The starting design is a nanobody set against a tyrosine specific protein phosphatases domain-containing protein from Nitrospira. Every structure and binding effect described here is computed, not measured.

Target: MYQITERLFVGNIYETASPPAQIGALLLVAEEYDVELPAWLPTGKIPLKEFARVEARQLADAVAWIERHITDNRVMVCCRAGMSRSVSVVMAYLCCAEGWDYDSVLRLVKTRRPGAMPLPQLEETIQCLKRLRRNGGLLPAG

Starting nanobody, numbered sequentially: QVQLQESGGGLVQAGGSLRLSCAASGSISSFSSMGWYRQAPGKQREFVAISLGDIPAYAGSVKGRFTISRDNAKNTVYLQMNSLEPEDTAVYYCNVRRGSAQYWGQGTQVTVSA

The binder leans on CDR2 and the nearby framework. Its F47, I50, L52 and A57 gather around target W100, while L52 and I55 rest on the helix bearing target L108, T111 and R112. Binder Y58 pairs backbone to backbone with target D101, K63 forms salt bridges with target D101 and D103, and S32 in CDR1 hydrogen-bonds to target E6.

## Trial 1: CDR2 and CDR3

Together, the binder swaps I55L and S100L are predicted to strengthen binding greatly. L55 keeps its hold on target L108 and T111 and adds R112. Binder S100 only grazed target R7, whereas L100 hydrogen-bonds to it through the backbone and lies against loop residues R7, D72 and N73, probably covering their nonpolar stretches. Binder F31 also gains target Q3 and R112, and L52 gains target T5. The credit cannot be divided, and both swaps enter the current lead.

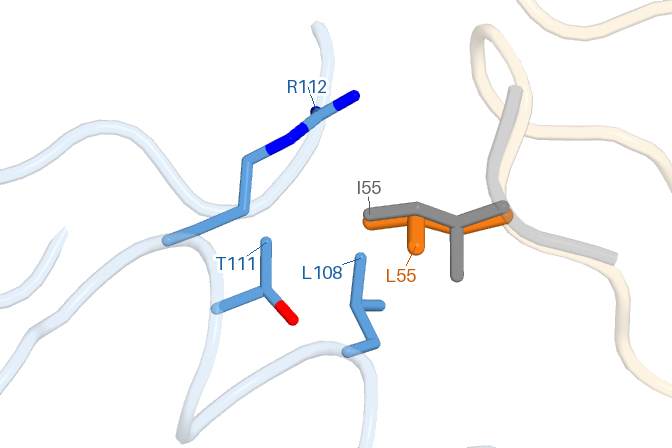
I55L beside target L108, T111 and R112, with the old side chain gray, the new one orange and target residues blue. In every panel, a dashed line is a polar contact in that particular model; some don't hold up in repeat predictions, and the text doesn't count them.

## Trial 2: within CDR2

L52E with P56L is computed to be highly unfavorable, leaving no reliable pose. Binder L52 sat against target T5, L108 and R112, where glutamate may be too polar despite the nearby arginine. P56 only brushed target S104, but its ring may shape the loop. Neither swap is kept.

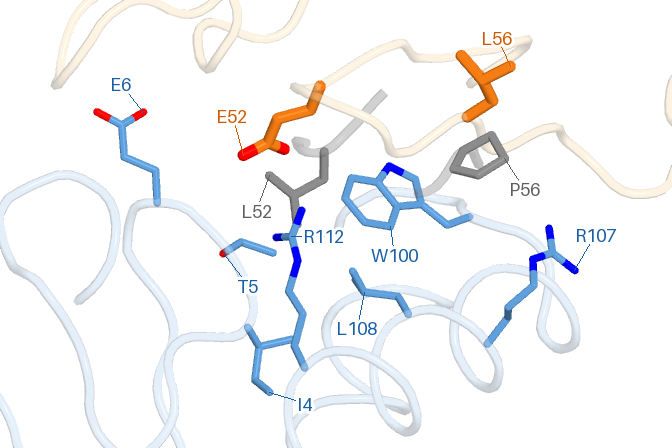
L52E and P56L near target T5, W100, L108 and R112.

## Trial 3: CDR1 and CDR2

For S32K with Y58D, the predicted effect is strongly negative. K32 loses serine's faint touch on target E6. D58 retains the backbone pairing and hydrogen-bonds to target S104, but brings a negative charge close to target D101, a likely repulsion. The packing gained earlier by binder F31 and L52 disappears, and the current lead stands.

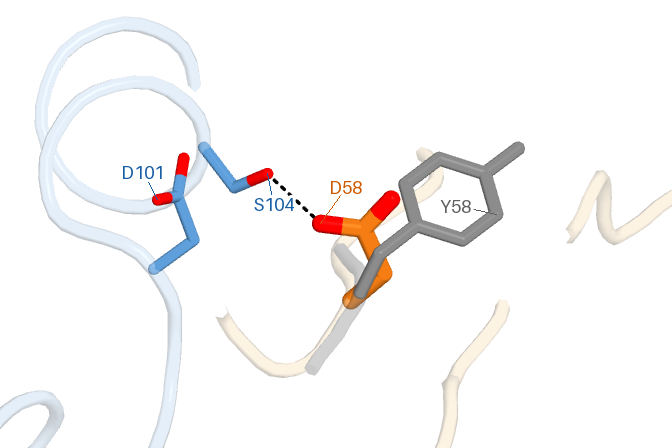
Y58D beside target D101 and S104.

## Trial 4: within CDR3

R97Y and L100S are predicted to impair binding severely, and the complex cannot be modelled with confidence. Tyrosine cannot replace binder R97's salt bridge to target E98, and serine lacks leucine's reach across target R7, D72 and N73. Either loss could be responsible; both swaps are dropped.

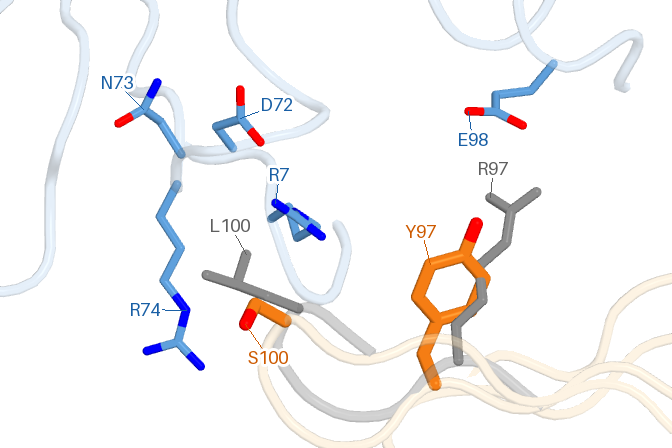
R97Y and L100S with target R7, D72, N73 and E98.

## Trial 5: positions 58 and 100

Y58E plus L100V is predicted to be very damaging. No dependable pose emerges, so explanations are tentative: glutamate would again put an acid near target D101, and valine, though hydrophobic, may be too short to cover the target's D72 and N73. The current lead is unchanged.

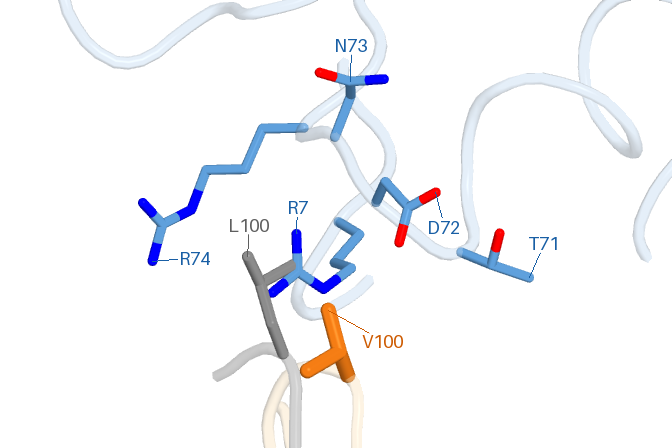
L100V near target R7, D72 and N73.

## Trial 6: positions 30 and 58

S30E with Y58R is predicted to weaken binding. E30 preserves the backbone hydrogen bond to target R112, and R58 preserves those to target D101. Arginine forms no salt bridge with that aspartate, however, and binder K63 stops packing against it. An opposite charge nearby seems no guarantee of a gain, and the pair is set aside.

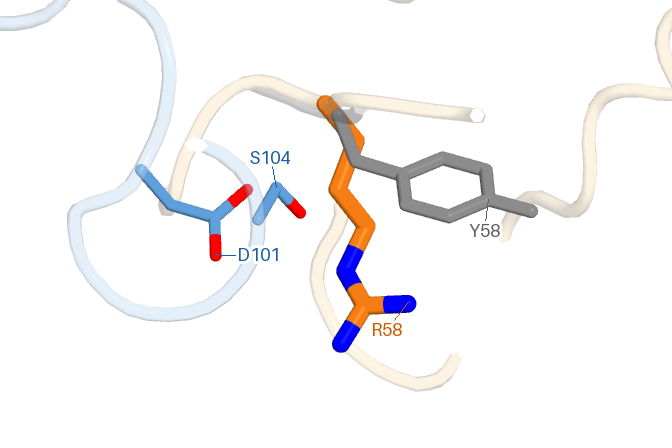
Y58R beside target D101 and S104.

## Trial 7: positions 52 and 100

The predicted effect of L52G with L100S is sharply negative, with no trustworthy pose. The swaps strip away one leucine facing target T5, L108 and R112 and another facing target R7, D72 and N73, presumably leaving too little nonpolar surface to seat the binder. Both leucines stay.

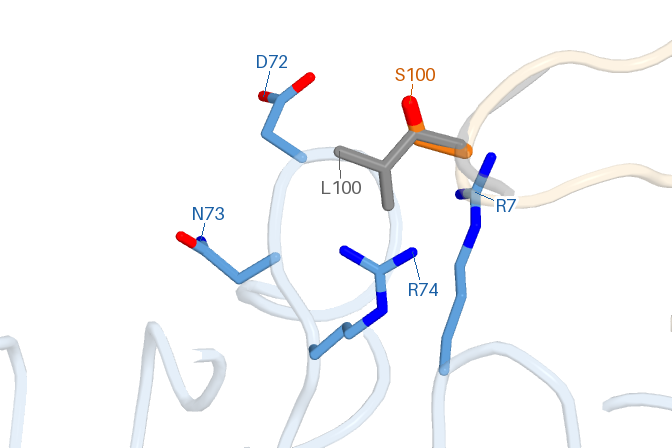
L100S near target R7, D72 and N73, with the variant laid onto the earlier design's pose.

## Trial 8: positions 31 and 59

F31Y and A59M are computed to be very unfavorable. Y31 still lies against target Q3 and R112 but no longer against E6, while M59, like alanine, scarcely reaches target G99. These small contact changes do not explain so large a drop. Neither swap carries forward.

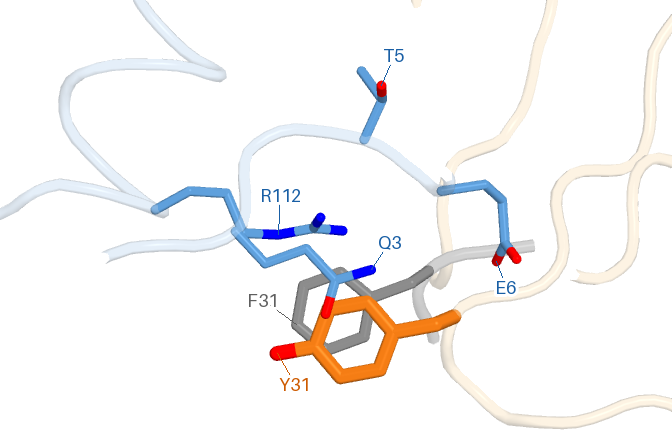
F31Y among target Q3, T5, E6 and R112.

## Trial 9: CDR1 and CDR3

S30T with L100S is predicted to weaken binding greatly, and here a pose shows what is lost. T30 gives up the backbone hydrogen bond to target R112. S100 merely skims target R7, and neighboring binder G99 loses its backbone bond to that arginine. This suggests that leucine helps hold CDR3 in place, though the swap at 30 may contribute. The current lead remains.

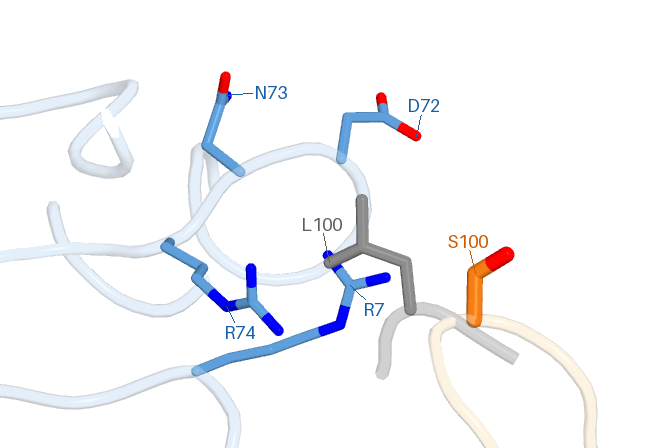
L100S beside target R7, D72 and N73.

## Trial 10: positions 52 and 100

L52F and L100K are predicted to be severely damaging, and the binder finds no convincing placement. Phenylalanine may be too bulky for the space by target T5 and L108. Lysine could in principle pair with target D72, but would also approach target R7 and R74. Both are discarded.

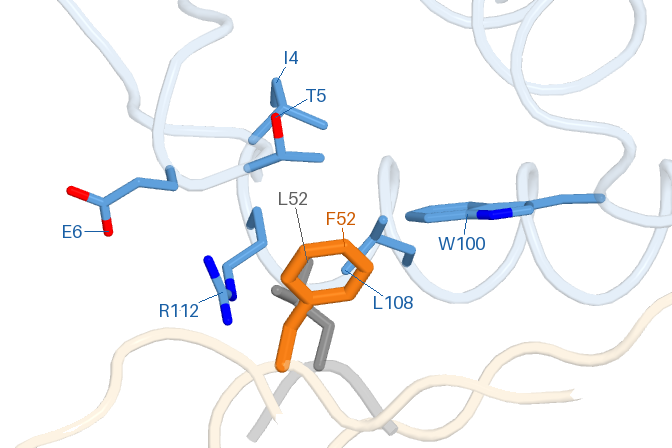
L52F near target T5, W100, L108 and R112.

## Trial 11: positions 30 and 53

S30Q with G53Q is predicted to impair binding. Q30 loses the backbone bond to target R112, and Q53 gets no more purchase on that arginine than glycine did. Binder S32 now packs against target E6, but F31 leaves target Q3 and R112, and L52 leaves target T5. The longer side chains seem to add little, and neither is retained.

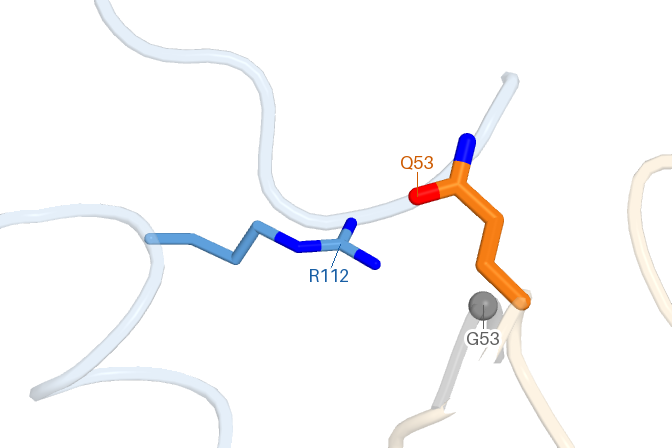
G53Q beside target R112.

## Trial 12: positions 52 and 99

L52Y with G99P is computed to be highly unfavorable, giving no credible pose. Tyrosine again puts a ring in leucine's place by target L108. Binder G99 made backbone hydrogen bonds to target E6 and R7, which proline, rigid and lacking an amide hydrogen, could disrupt. The current lead holds.

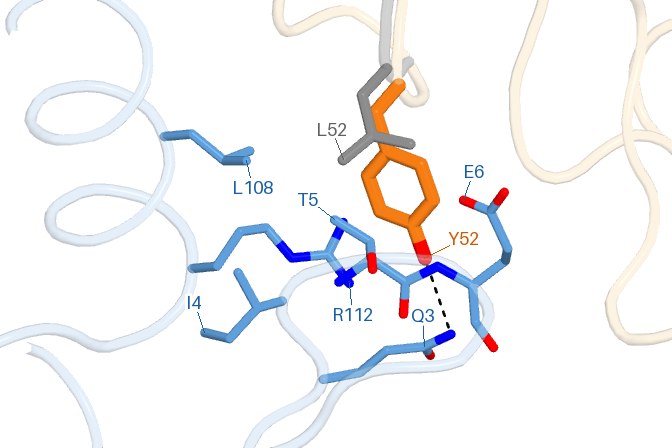
L52Y near target T5, E6, L108 and R112.

## Trial 13: positions 30 and 97

S30G and R97K are predicted to be tolerated, with little net change. G30 loses the bond to target R112, and K97 only grazes target E98 where arginine made a salt bridge. Binder F31 also slips off target R112, and Y58 loses a backbone bond to target D101. These contacts therefore appear dispensable, but with no gain the swaps are not adopted.

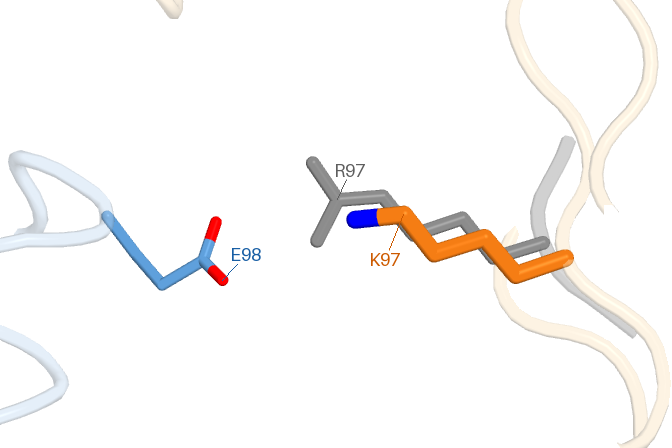
R97K beside target E98.

## Trial 14: positions 30 and 58

S30E with Y58F is predicted to be advantageous. E30 and F58 keep the backbone bonds to target R112 and D101 respectively, and binder P56 gains one to target S104. Trial 6 also carried S30E, so phenylalanine is favored over arginine at 58, perhaps because an uncharged ring settles the backbone better. The contribution of S30E itself remains unknown. Both join the current lead.

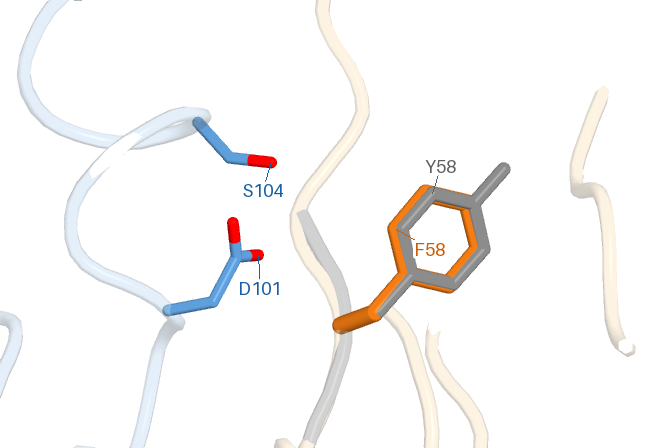
Y58F beside target D101 and S104.

## Trial 15: within CDR1

For S29G with F31L, the predicted effect is negative. S29 only brushed target E6, but F31 lay against target Q3 and R112 and paired with the backbone of E6; neither replacement makes a lasting contact. Binder E30 loses its bond to target R112, and L52 shifts its packing from target L108 and R112 to W100. The ring may anchor CDR1, and the pair is dropped.

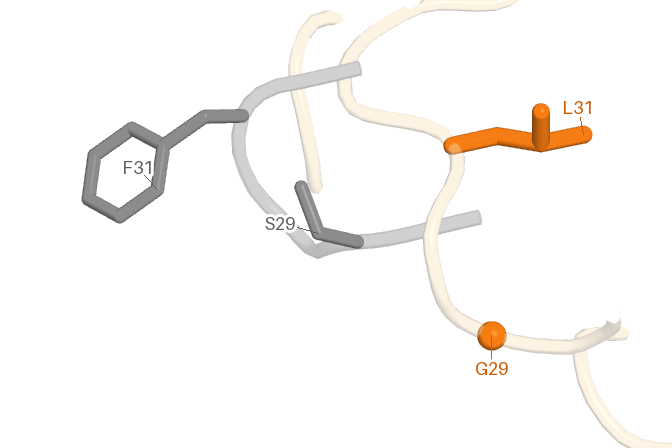
S29G and F31L, with the old binder laid onto the new pose and no target residue close enough to be drawn.

## Trial 16: positions 33 and 52

S33G and L52I are predicted to improve binding. Neither residue at 33 makes a lasting target contact, so any effect there is probably indirect. I52 keeps its packing on target L108 and its backbone bond to R112, while trading packing on T5 and R112 for W100. Isoleucine may suit this hydrophobic patch better, though its effect is not isolated. Both swaps enter the current lead.

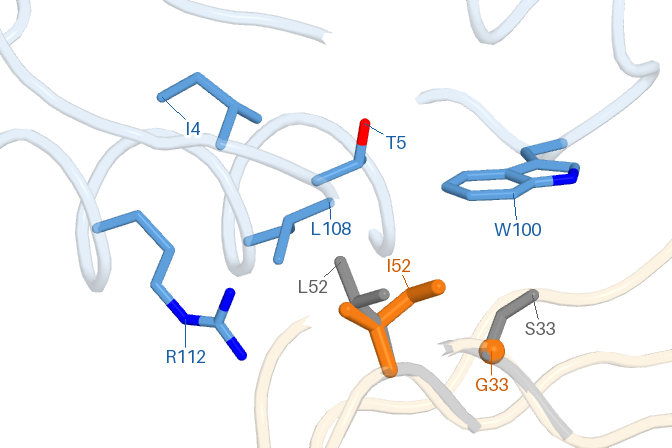
L52I and S33G with target T5, W100, L108 and R112.

## Trial 17: positions 52 and 99

I52R with G99S is predicted to weaken binding drastically, and no reliable pose remains. Arginine would bring charge between target W100 and L108, close to the positive R112. Serine might restrict the backbone shape that lets binder G99 bond to target E6 and R7. Neither is kept.

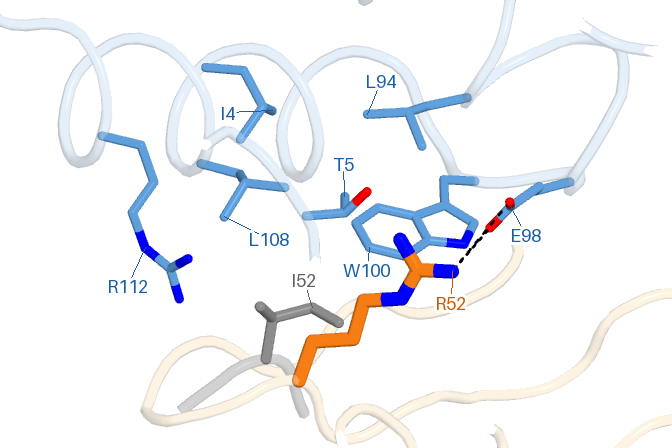
I52R near target W100, L108 and R112.

## Trial 18: positions 59 and 100

A59L with L100Q is computed to be strongly unfavorable, again without a dependable pose. Binder A59 hardly met target G99, so leucine has no clear packing partner there. Glutamine has ample length for target R7, D72 and N73 but may be too polar to replace leucine. The current lead is retained.

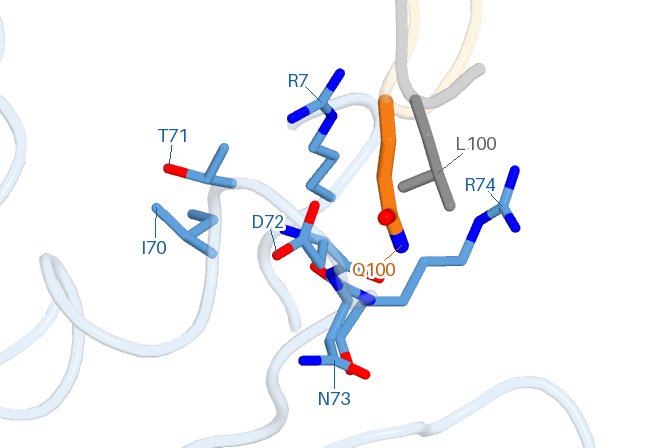
L100Q near target R7, D72 and N73, with the variant laid onto the earlier design's pose.

## The resulting design

The best design overall comes from trial 16 and carries S30E, S33G, L52I, I55L, Y58F and S100L. Its interface is modelled with confidence, and it is predicted to bind far better than the start.

Final sequence: QVQLQESGGGLVQAGGSLRLSCAASGSISEFSGMGWYRQAPGKQREFVAISIGDLPAFAGSVKGRFTISRDNAKNTVYLQMNSLEPEDTAVYYCNVRRGLAQYWGQGTQVTVSA

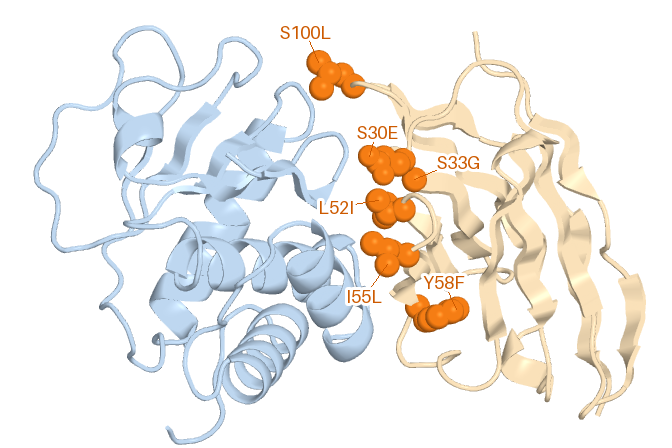
The whole final complex, with the target pale blue, the binder pale orange and side chains that differ from the start as orange spheres.

The predictions favor hydrophobic cover for target W100, L108 and T111, supplied by binder F47, I50, I52, L55 and A57. Position 52 suits isoleucine or leucine; every variant with a charge, a ring or glycine there fared much worse. At binder position 100, leucine is favored against target R7, D72 and N73 over smaller or more polar residues, with glycine at 99 bonding to the target's E6 and R7.

Around these anchors, the predictions favor binder F31 against target Q3 and R112, an uncharged ring at 58 with its backbone bonded to target D101, and K63 facing target D101 and D103. Binder positions 30 and 97 appear more forgiving. Since all swaps came in pairs, these preferences are inferences, but they advise against charge at 52 or 58, larger residues at 59, and giving up leucine at 100 or glycine at 99.